Client: The target is a DJ-1/PfpI domain-containing protein from Mycoplasma todarodis.

Target sequence: MNVGGDMKNIAILVADGFEDTELIGAIDFWTREEIDFDLISIHNKKEVKGSYFAKIDTIPIDGINFDNYEHLFIPGGKSGVHFQNFNRTTEIILDFYNKNKGVFAICAAPLLLHQANILKDKTFTCWPGLNLPKSTNSECEISGNVITGRDYLSTISFAKEVSKYIKK

Starting binder: SMTEAEIREALAHPRGQLRRLDREEARLRRARGRSGGLRRARIDRQLDDVDWLRIMVRNRYRMLEAALAAKLRAQ

The two are predicted to dock like this:
């Protein structure tokens, strides 16, 4: 229950190919924790499809003012390629990070944080297949305002740490 | 932003990853040729993962090369 007056808790960036467990599991947990969020399509669409079968309603990114959000979350999955090709991904990550807002990423998505150069002096985890230097193999790492999760099996552990971070 | 030295160090990692992915693809294709049914379907999903990861690693490599080129032009 972190409503912060005129701020929403989490801006969640989504693209086609998101990891179904990571997105749905996290938002289910956060909904039960009374943490609010918006699902924002980088494709500028009202719906995106997961890697397997999920279809979710989204807000087109063109209608979003990111100053209205306290934190950023990027789920993993094959959507990572879409985030790499999207010209505002790094800009949005850096906007939240440089304002000392929470930046949360799981599975393949920590690569996007690495590419933005915000993991240089942080403890982080990621999908082991990325083989990023200095990555741990922990289910979740908390390093200041950055929280990273390992893979889809770590979804609930990751979501719990994010909830603790938001509610403190 | 990254220094030239940091970019050069970082470039070694995607190069090694791409070679590893090529070897993994070759291994999976050989196993696929001996497989059918559910095992072949599993191998096809693994090959899709290799293809997807190769794209992400190539994108990272191109971003680092562009950053290095920009640093060298500034000198």
């Amino acid at each position: 229950m972190n409503v912060g007056g005129d701020m929403k808790n989490i801006a969640i960036l989504v693209a086609d190919g998101f990891e179904d467990t990571e997105l749905i599991g996290a938002i289910d947990f956060w909904t039960r924790e009374e943490i609010d969020f918006d699902l924002i399509s980088i494709h500028n669409k009202k719906e995106v499809k997961g890697s397997y079968f999920a279809k979710i309603d989204t807000i087109p990114i063109d209608g979003i003012n990111f100053d209205n959000y306290e934190h950023l979350f990027i789920p993993g999955g094959k959507s990572g390629v879409h985030f790499q090709n999207f010209n505002r991904t790094t800009e949005i990550i850096l906007d939240f990070y440089n304002k000392n807002k929470g930046v949360f990423a799981i599975c393949a998505a920590p690569l996007l944080l690495h590419q933005a150069n915000i993991l240089k002096d942080k403890t982080f985890t990621c999908w082991p297949g990325l083989n990023l230097p200095k990555s741990t193999n922990s289910e979740c790492e908390i390093s200041g305002n950055v929280i990273t999760g390992r893979d889809y099996l770590s979804t609930i552990s990751f979501a719990k740490e994010v909830s603790k971070y938001i509610k403190k | 932003s990254m220094t030239e030295a940091e970019i050069r160090e970082a470039l070694a990692h995607p190069r090694g990853q791409l070679r590893r992915l090529d070897r993994e693809e070759a291994r999976l294709r050989r196993a696929r040729g001996r497989s059918g049914g559910l095992r072949r379907a599993r191998i096809d999903r693994q090959l899709d993962d290799v293809d997807w990861l190769r794209i992400m690693v190539r994108n990272r490599y191109r971003m680092l090369e562009a950053a290095l080129a920009a640093k060298l032009r500034a000198q």

Consultant: All structures and binding outcomes here are computed predictions, and nothing is measured.

Client: What happens with D to N at position 49 and M to L at position 56 of the binder?

Consultant: The pair is predicted to weaken binding greatly. In the starting binder's second helix, D49 forms a salt bridge with target K78, while M56 lies against target G80, V81, Q84 and L111. The new design has no reliable placement, so neither substitution can be singled out. The start remains the baseline.

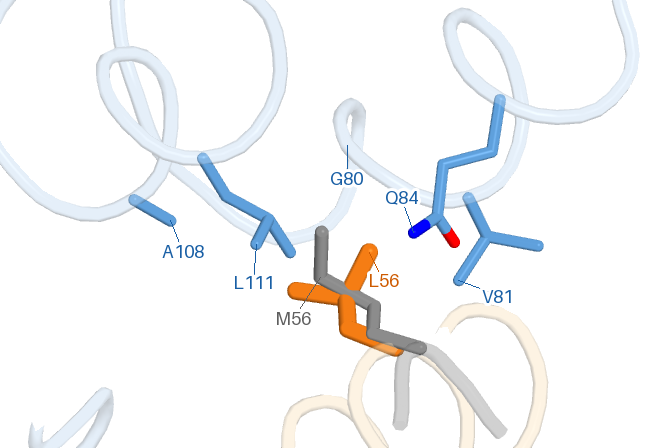
M to L at position 56, old side chain gray and new orange, with target G80, V81, Q84 and L111 in blue. These views use one predicted model apiece and draw its polar contacts as dashes; the description keeps to bonds found in a majority of the models.

Client: And Q to K at position 17 with R to Y at position 60?

Consultant: This design is predicted to strengthen binding and becomes the baseline. Where R60 only grazes the target, Y60 rests against its L111, H114 and Q115 and hydrogen bonds to H114. Position 17 shifts its hydrogen bond from the backbone of target L130 to that of G129. The ring plausibly helps, but either substitution could contribute.

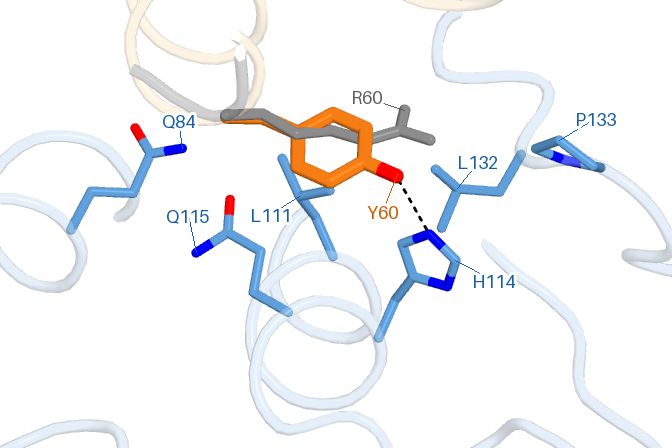
R to Y at position 60, with target L111, H114 and Q115.

Client: What about L to Q at position 53?

Consultant: It is predicted to weaken binding. L53 touches target W127 and L130, whereas glutamine keeps only W127, and binder E6 loses its salt bridge to target K120. A polar amide may suit this hydrophobic patch poorly.

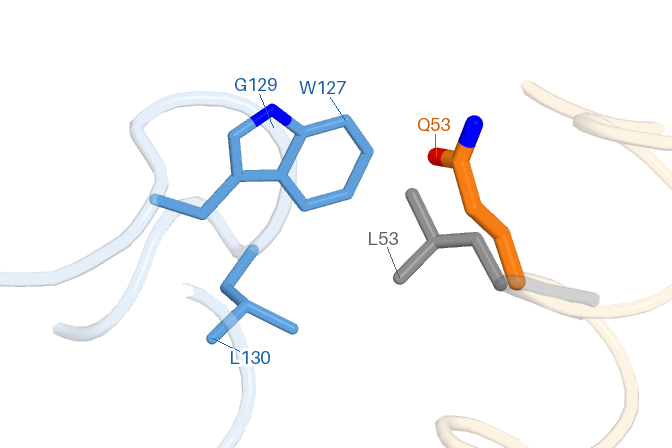
L to Q at position 53, with target W127, G129 and L130.

Client: How do I to V at position 55 and Y to E at position 60 fare?

Consultant: Binding is predicted to weaken sharply. Valine preserves the contact with target V81, but E60 gives up target L111 and H114, keeping only Q115. Losing the ring and its hydrogen bond seems the likelier cause, although the substitutions come together.

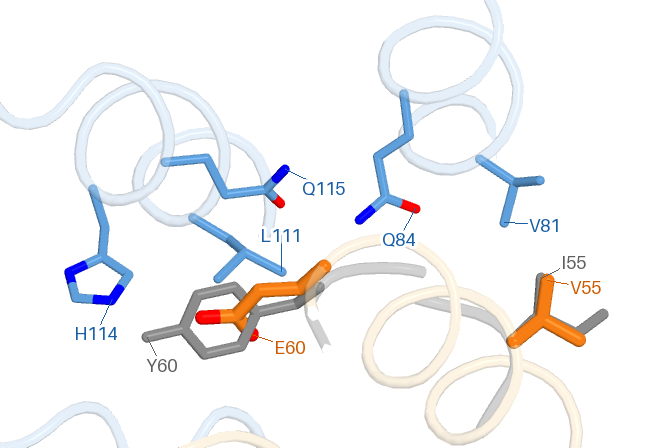
Y to E at position 60 and I to V at position 55, with target V81, L111, H114 and Q115.

Client: And K to Y at position 17?

Consultant: That is predicted to weaken binding. Tyrosine keeps the hydrogen bond to target G129 and adds packing against L130 and N131. However, binder H13 loses its bond to target N131, and binder W52 loses target G77 and A108. Those losses may outweigh the local gain.

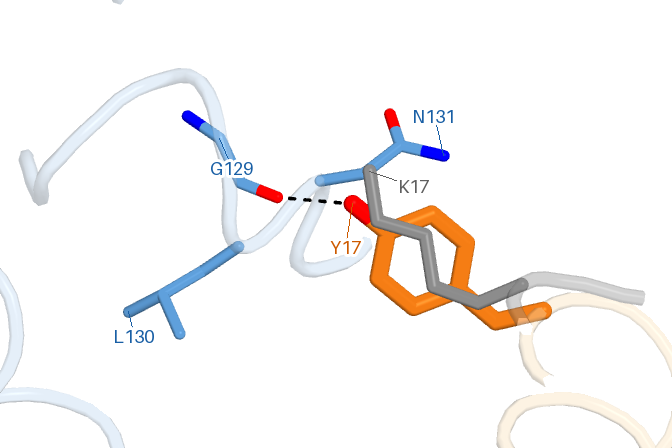
K to Y at position 17, with target G129, L130 and N131.

Client: What does M to P at position 56 do?

Consultant: Proline is predicted to weaken binding severely. M56 nestles against target G80, Q84, A108 and L111, with a backbone hydrogen bond to Q84. With proline, no dependable complex emerges, perhaps because it both removes that side chain's reach and disrupts the helix.

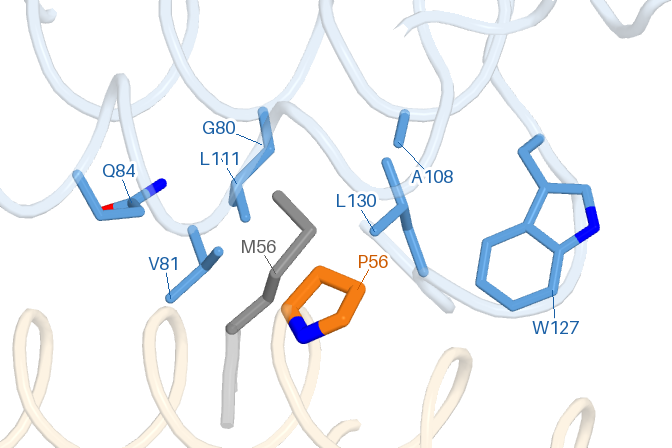
M to P at position 56, with target G80, Q84, A108 and L111.

Client: And M to Q at position 56?

Consultant: This too is predicted to weaken binding greatly. Glutamine retains target G80 and Q84 and touches V81, but loses A108 and L111, while binder W52 loses target G77 and A108. Similar length appears insufficient without methionine's nonpolar character.

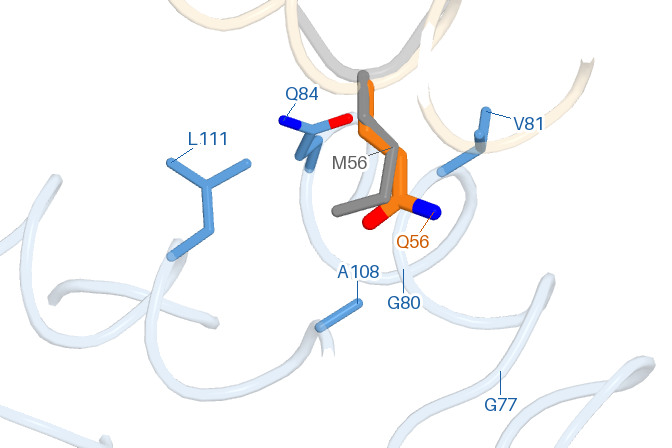
M to Q at position 56, with target G80, V81, Q84, A108 and L111.

Client: What comes of W to F at position 52?

Consultant: Phenylalanine is predicted to strengthen binding and joins the baseline. It keeps tryptophan's contacts with target G77, K78, A108 and W127 and adds V81. Binder D49 also gains target W127, so the smaller ring may let the helix settle more snugly.

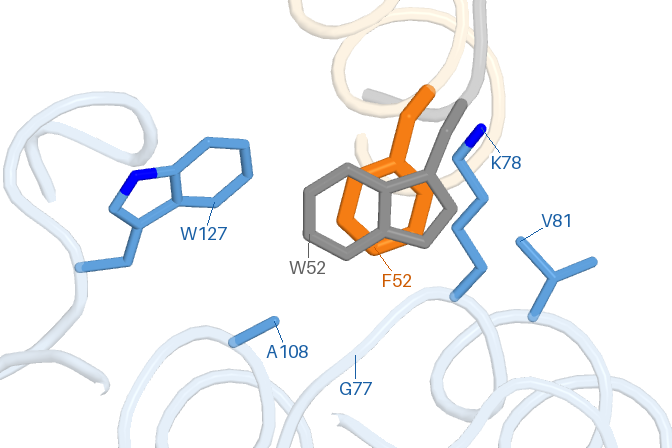
W to F at position 52, with target G77, K78, V81, A108 and W127.

Client: How about P to F at position 14, in the first helix?

Consultant: The substitution is predicted to weaken binding. Proline has no stable contact, and phenylalanine reaches target L132 and P133. Yet binder H13 loses target L132 and its hydrogen bond to the N131 backbone, possibly an unfavorable trade.

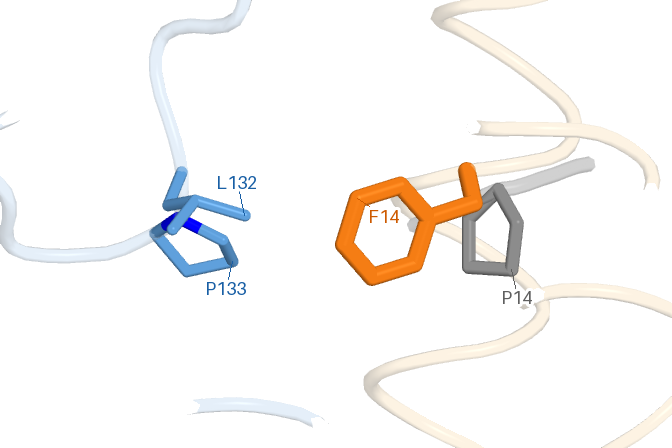
P to F at position 14, with target L132 and P133.

Client: And L to M at position 53 with I to N at position 55?

Consultant: Together they are predicted to weaken binding substantially. Methionine retains leucine's contacts with target W127, G129 and L130, but N55 only skims target V81, which isoleucine packs against. That lost hydrophobic contact is a plausible cause, though not an isolated one.

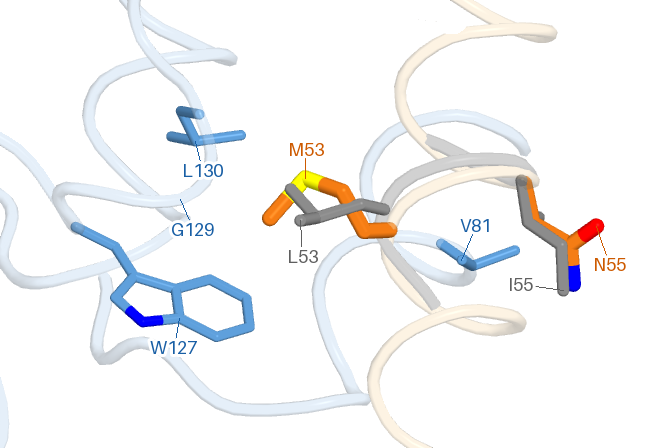
L to M at position 53 and I to N at position 55, with target V81, W127 and L130.

Client: What about A to N at position 10 with P to F at position 14?

Consultant: This pair is predicted to strengthen binding, and both enter the baseline. F14 again meets target L132 and P133 at the expense of binder H13, while binder K17 and Y60 gain hydrogen bonds to the backbones of target L130 and H114, respectively. Since F14 alone fares worse, N10 makes the difference in this setting. Its contacts hardly explain why: A10 has no steady partner, and N10 merely brushes target H114 and P133.

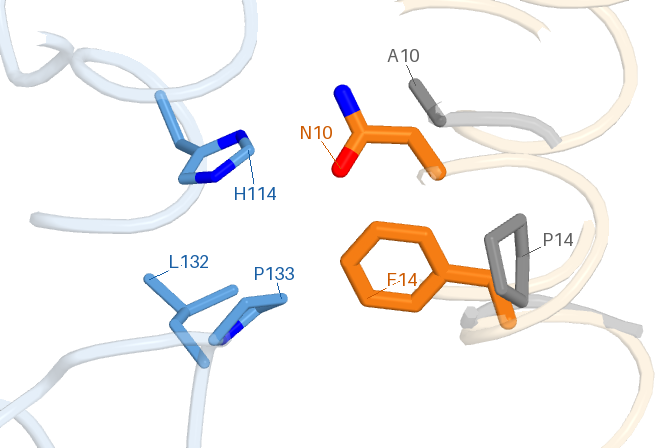
P to F at position 14 and A to N at position 10, with target H114, L132 and P133.

Client: And N to Y at position 59 with Y to F at position 60?

Consultant: Binding is predicted to weaken greatly. The hydrogen bonds from N59 to target Q84 and from Y60 to target H114 disappear. The binder sits differently, with Y59 lacking a steady partner and F60 against target I24 and F53. Either substitution could be responsible.

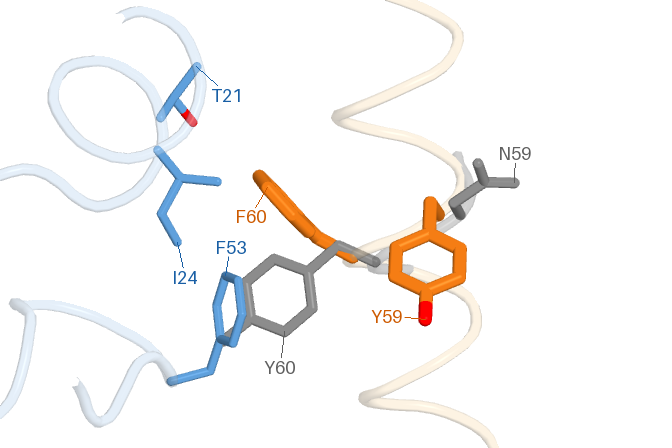
Y to F at position 60 and N to Y at position 59, with the old binder overlaid on the new placement near target T21, I24 and F53.

Client: What does M to Q at position 63 do?

Consultant: It is predicted to leave binding about the same, so the baseline keeps methionine. M63 leans on target Q115, whereas glutamine scarcely reaches Q84 or Q115, suggesting that this contact contributes little.

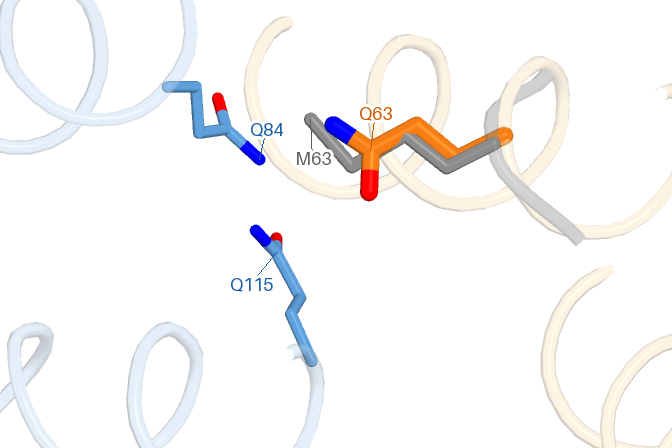
M to Q at position 63, with target Q84 and Q115.

Client: And N to E at position 59?

Consultant: Glutamate is predicted to weaken binding sharply. N59 packs against and hydrogen bonds to target Q84, while E59 holds no lasting contact and the binder shifts position. A short, neutral amide seems to suit this spot better than a longer, charged group.

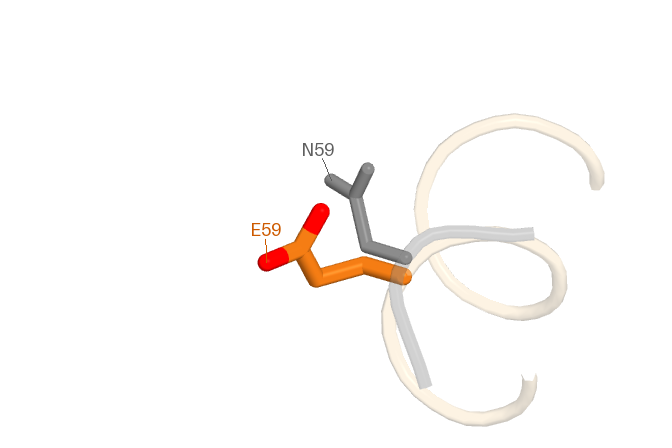
N to E at position 59, with the old binder overlaid on the new placement.

Client: How does L to A at position 53 fare?

Consultant: Alanine is predicted to strengthen binding and is carried into the baseline. It keeps target W127 but gives up G129 and L130, and binder K17 loses its bond to target L130. The contacts don't explain the gain. Given the glutamine result, being small and nonpolar may be what counts.

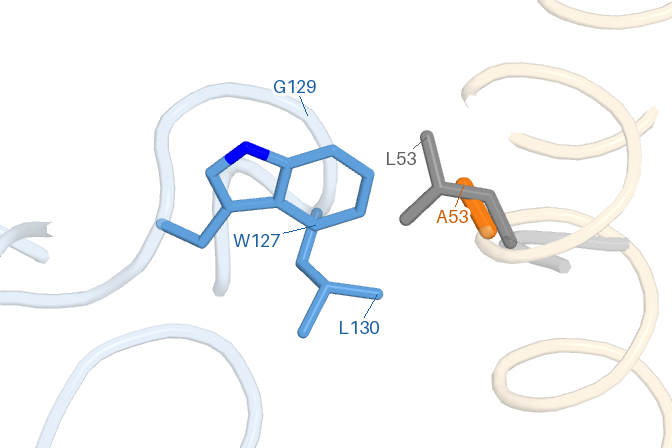
L to A at position 53, with target W127, G129 and L130.

Client: And H to V at position 13?

Consultant: Predicted binding is essentially unchanged, and the baseline keeps histidine. Both side chains touch target P133, while binder F14 gains target H114 and binder K17 swaps its backbone partner from target G129 to L130. The histidine ring appears dispensable here.

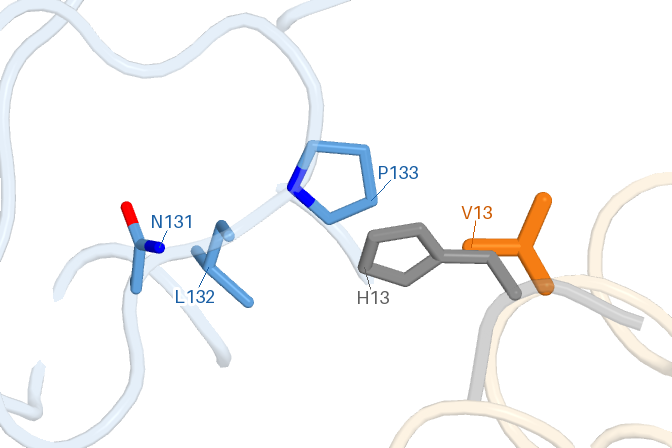
H to V at position 13, with target N131, L132 and P133.

Client: Which design is best overall?

Consultant: The one combining N10, F14, K17, F52, A53 and Y60, which together are predicted to strengthen binding greatly over the start.

Its sequence: SMTEAEIRENLAHFRGKLRRLDREEARLRRARGRSGGLRRARIDRQLDDVDFARIMVRNYYRMLEAALAAKLRAQ

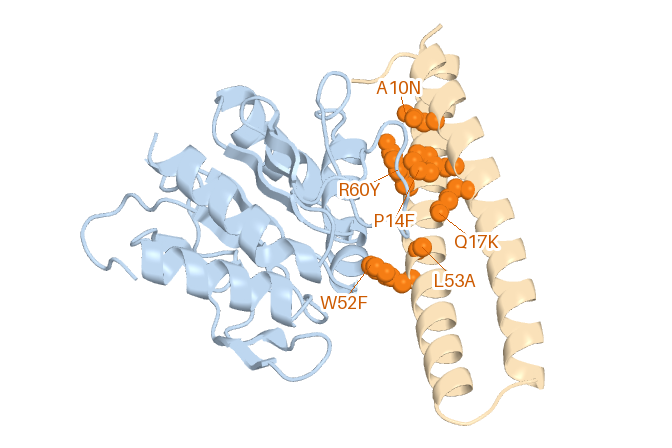
The final complex, target pale blue and binder pale orange, with side chains that differ from the start as orange spheres.

Client: What does this target want from a binder?

Consultant: The predictions favor a nonpolar core on the second helix: phenylalanine at 52 against target V81, A108 and W127, alanine at 53 beside target W127, methionine at 56 reaching target A108 and L111, and probably isoleucine at 55 on target V81. Alongside, they favor asparagine at 59 and tyrosine at 60, hydrogen bonding to target Q84 and H114, respectively. On the first helix, they prefer lysine to tyrosine at 17, and F14 when accompanied by N10. Positions 13 and 63 appear more tolerant.

They disfavor proline or glutamine at 56, glutamine at 53, glutamate at 59 and, less certainly, asparagine at 55 and glutamate at 60. Extra bulk also calls for caution where it costs other binder residues their contacts.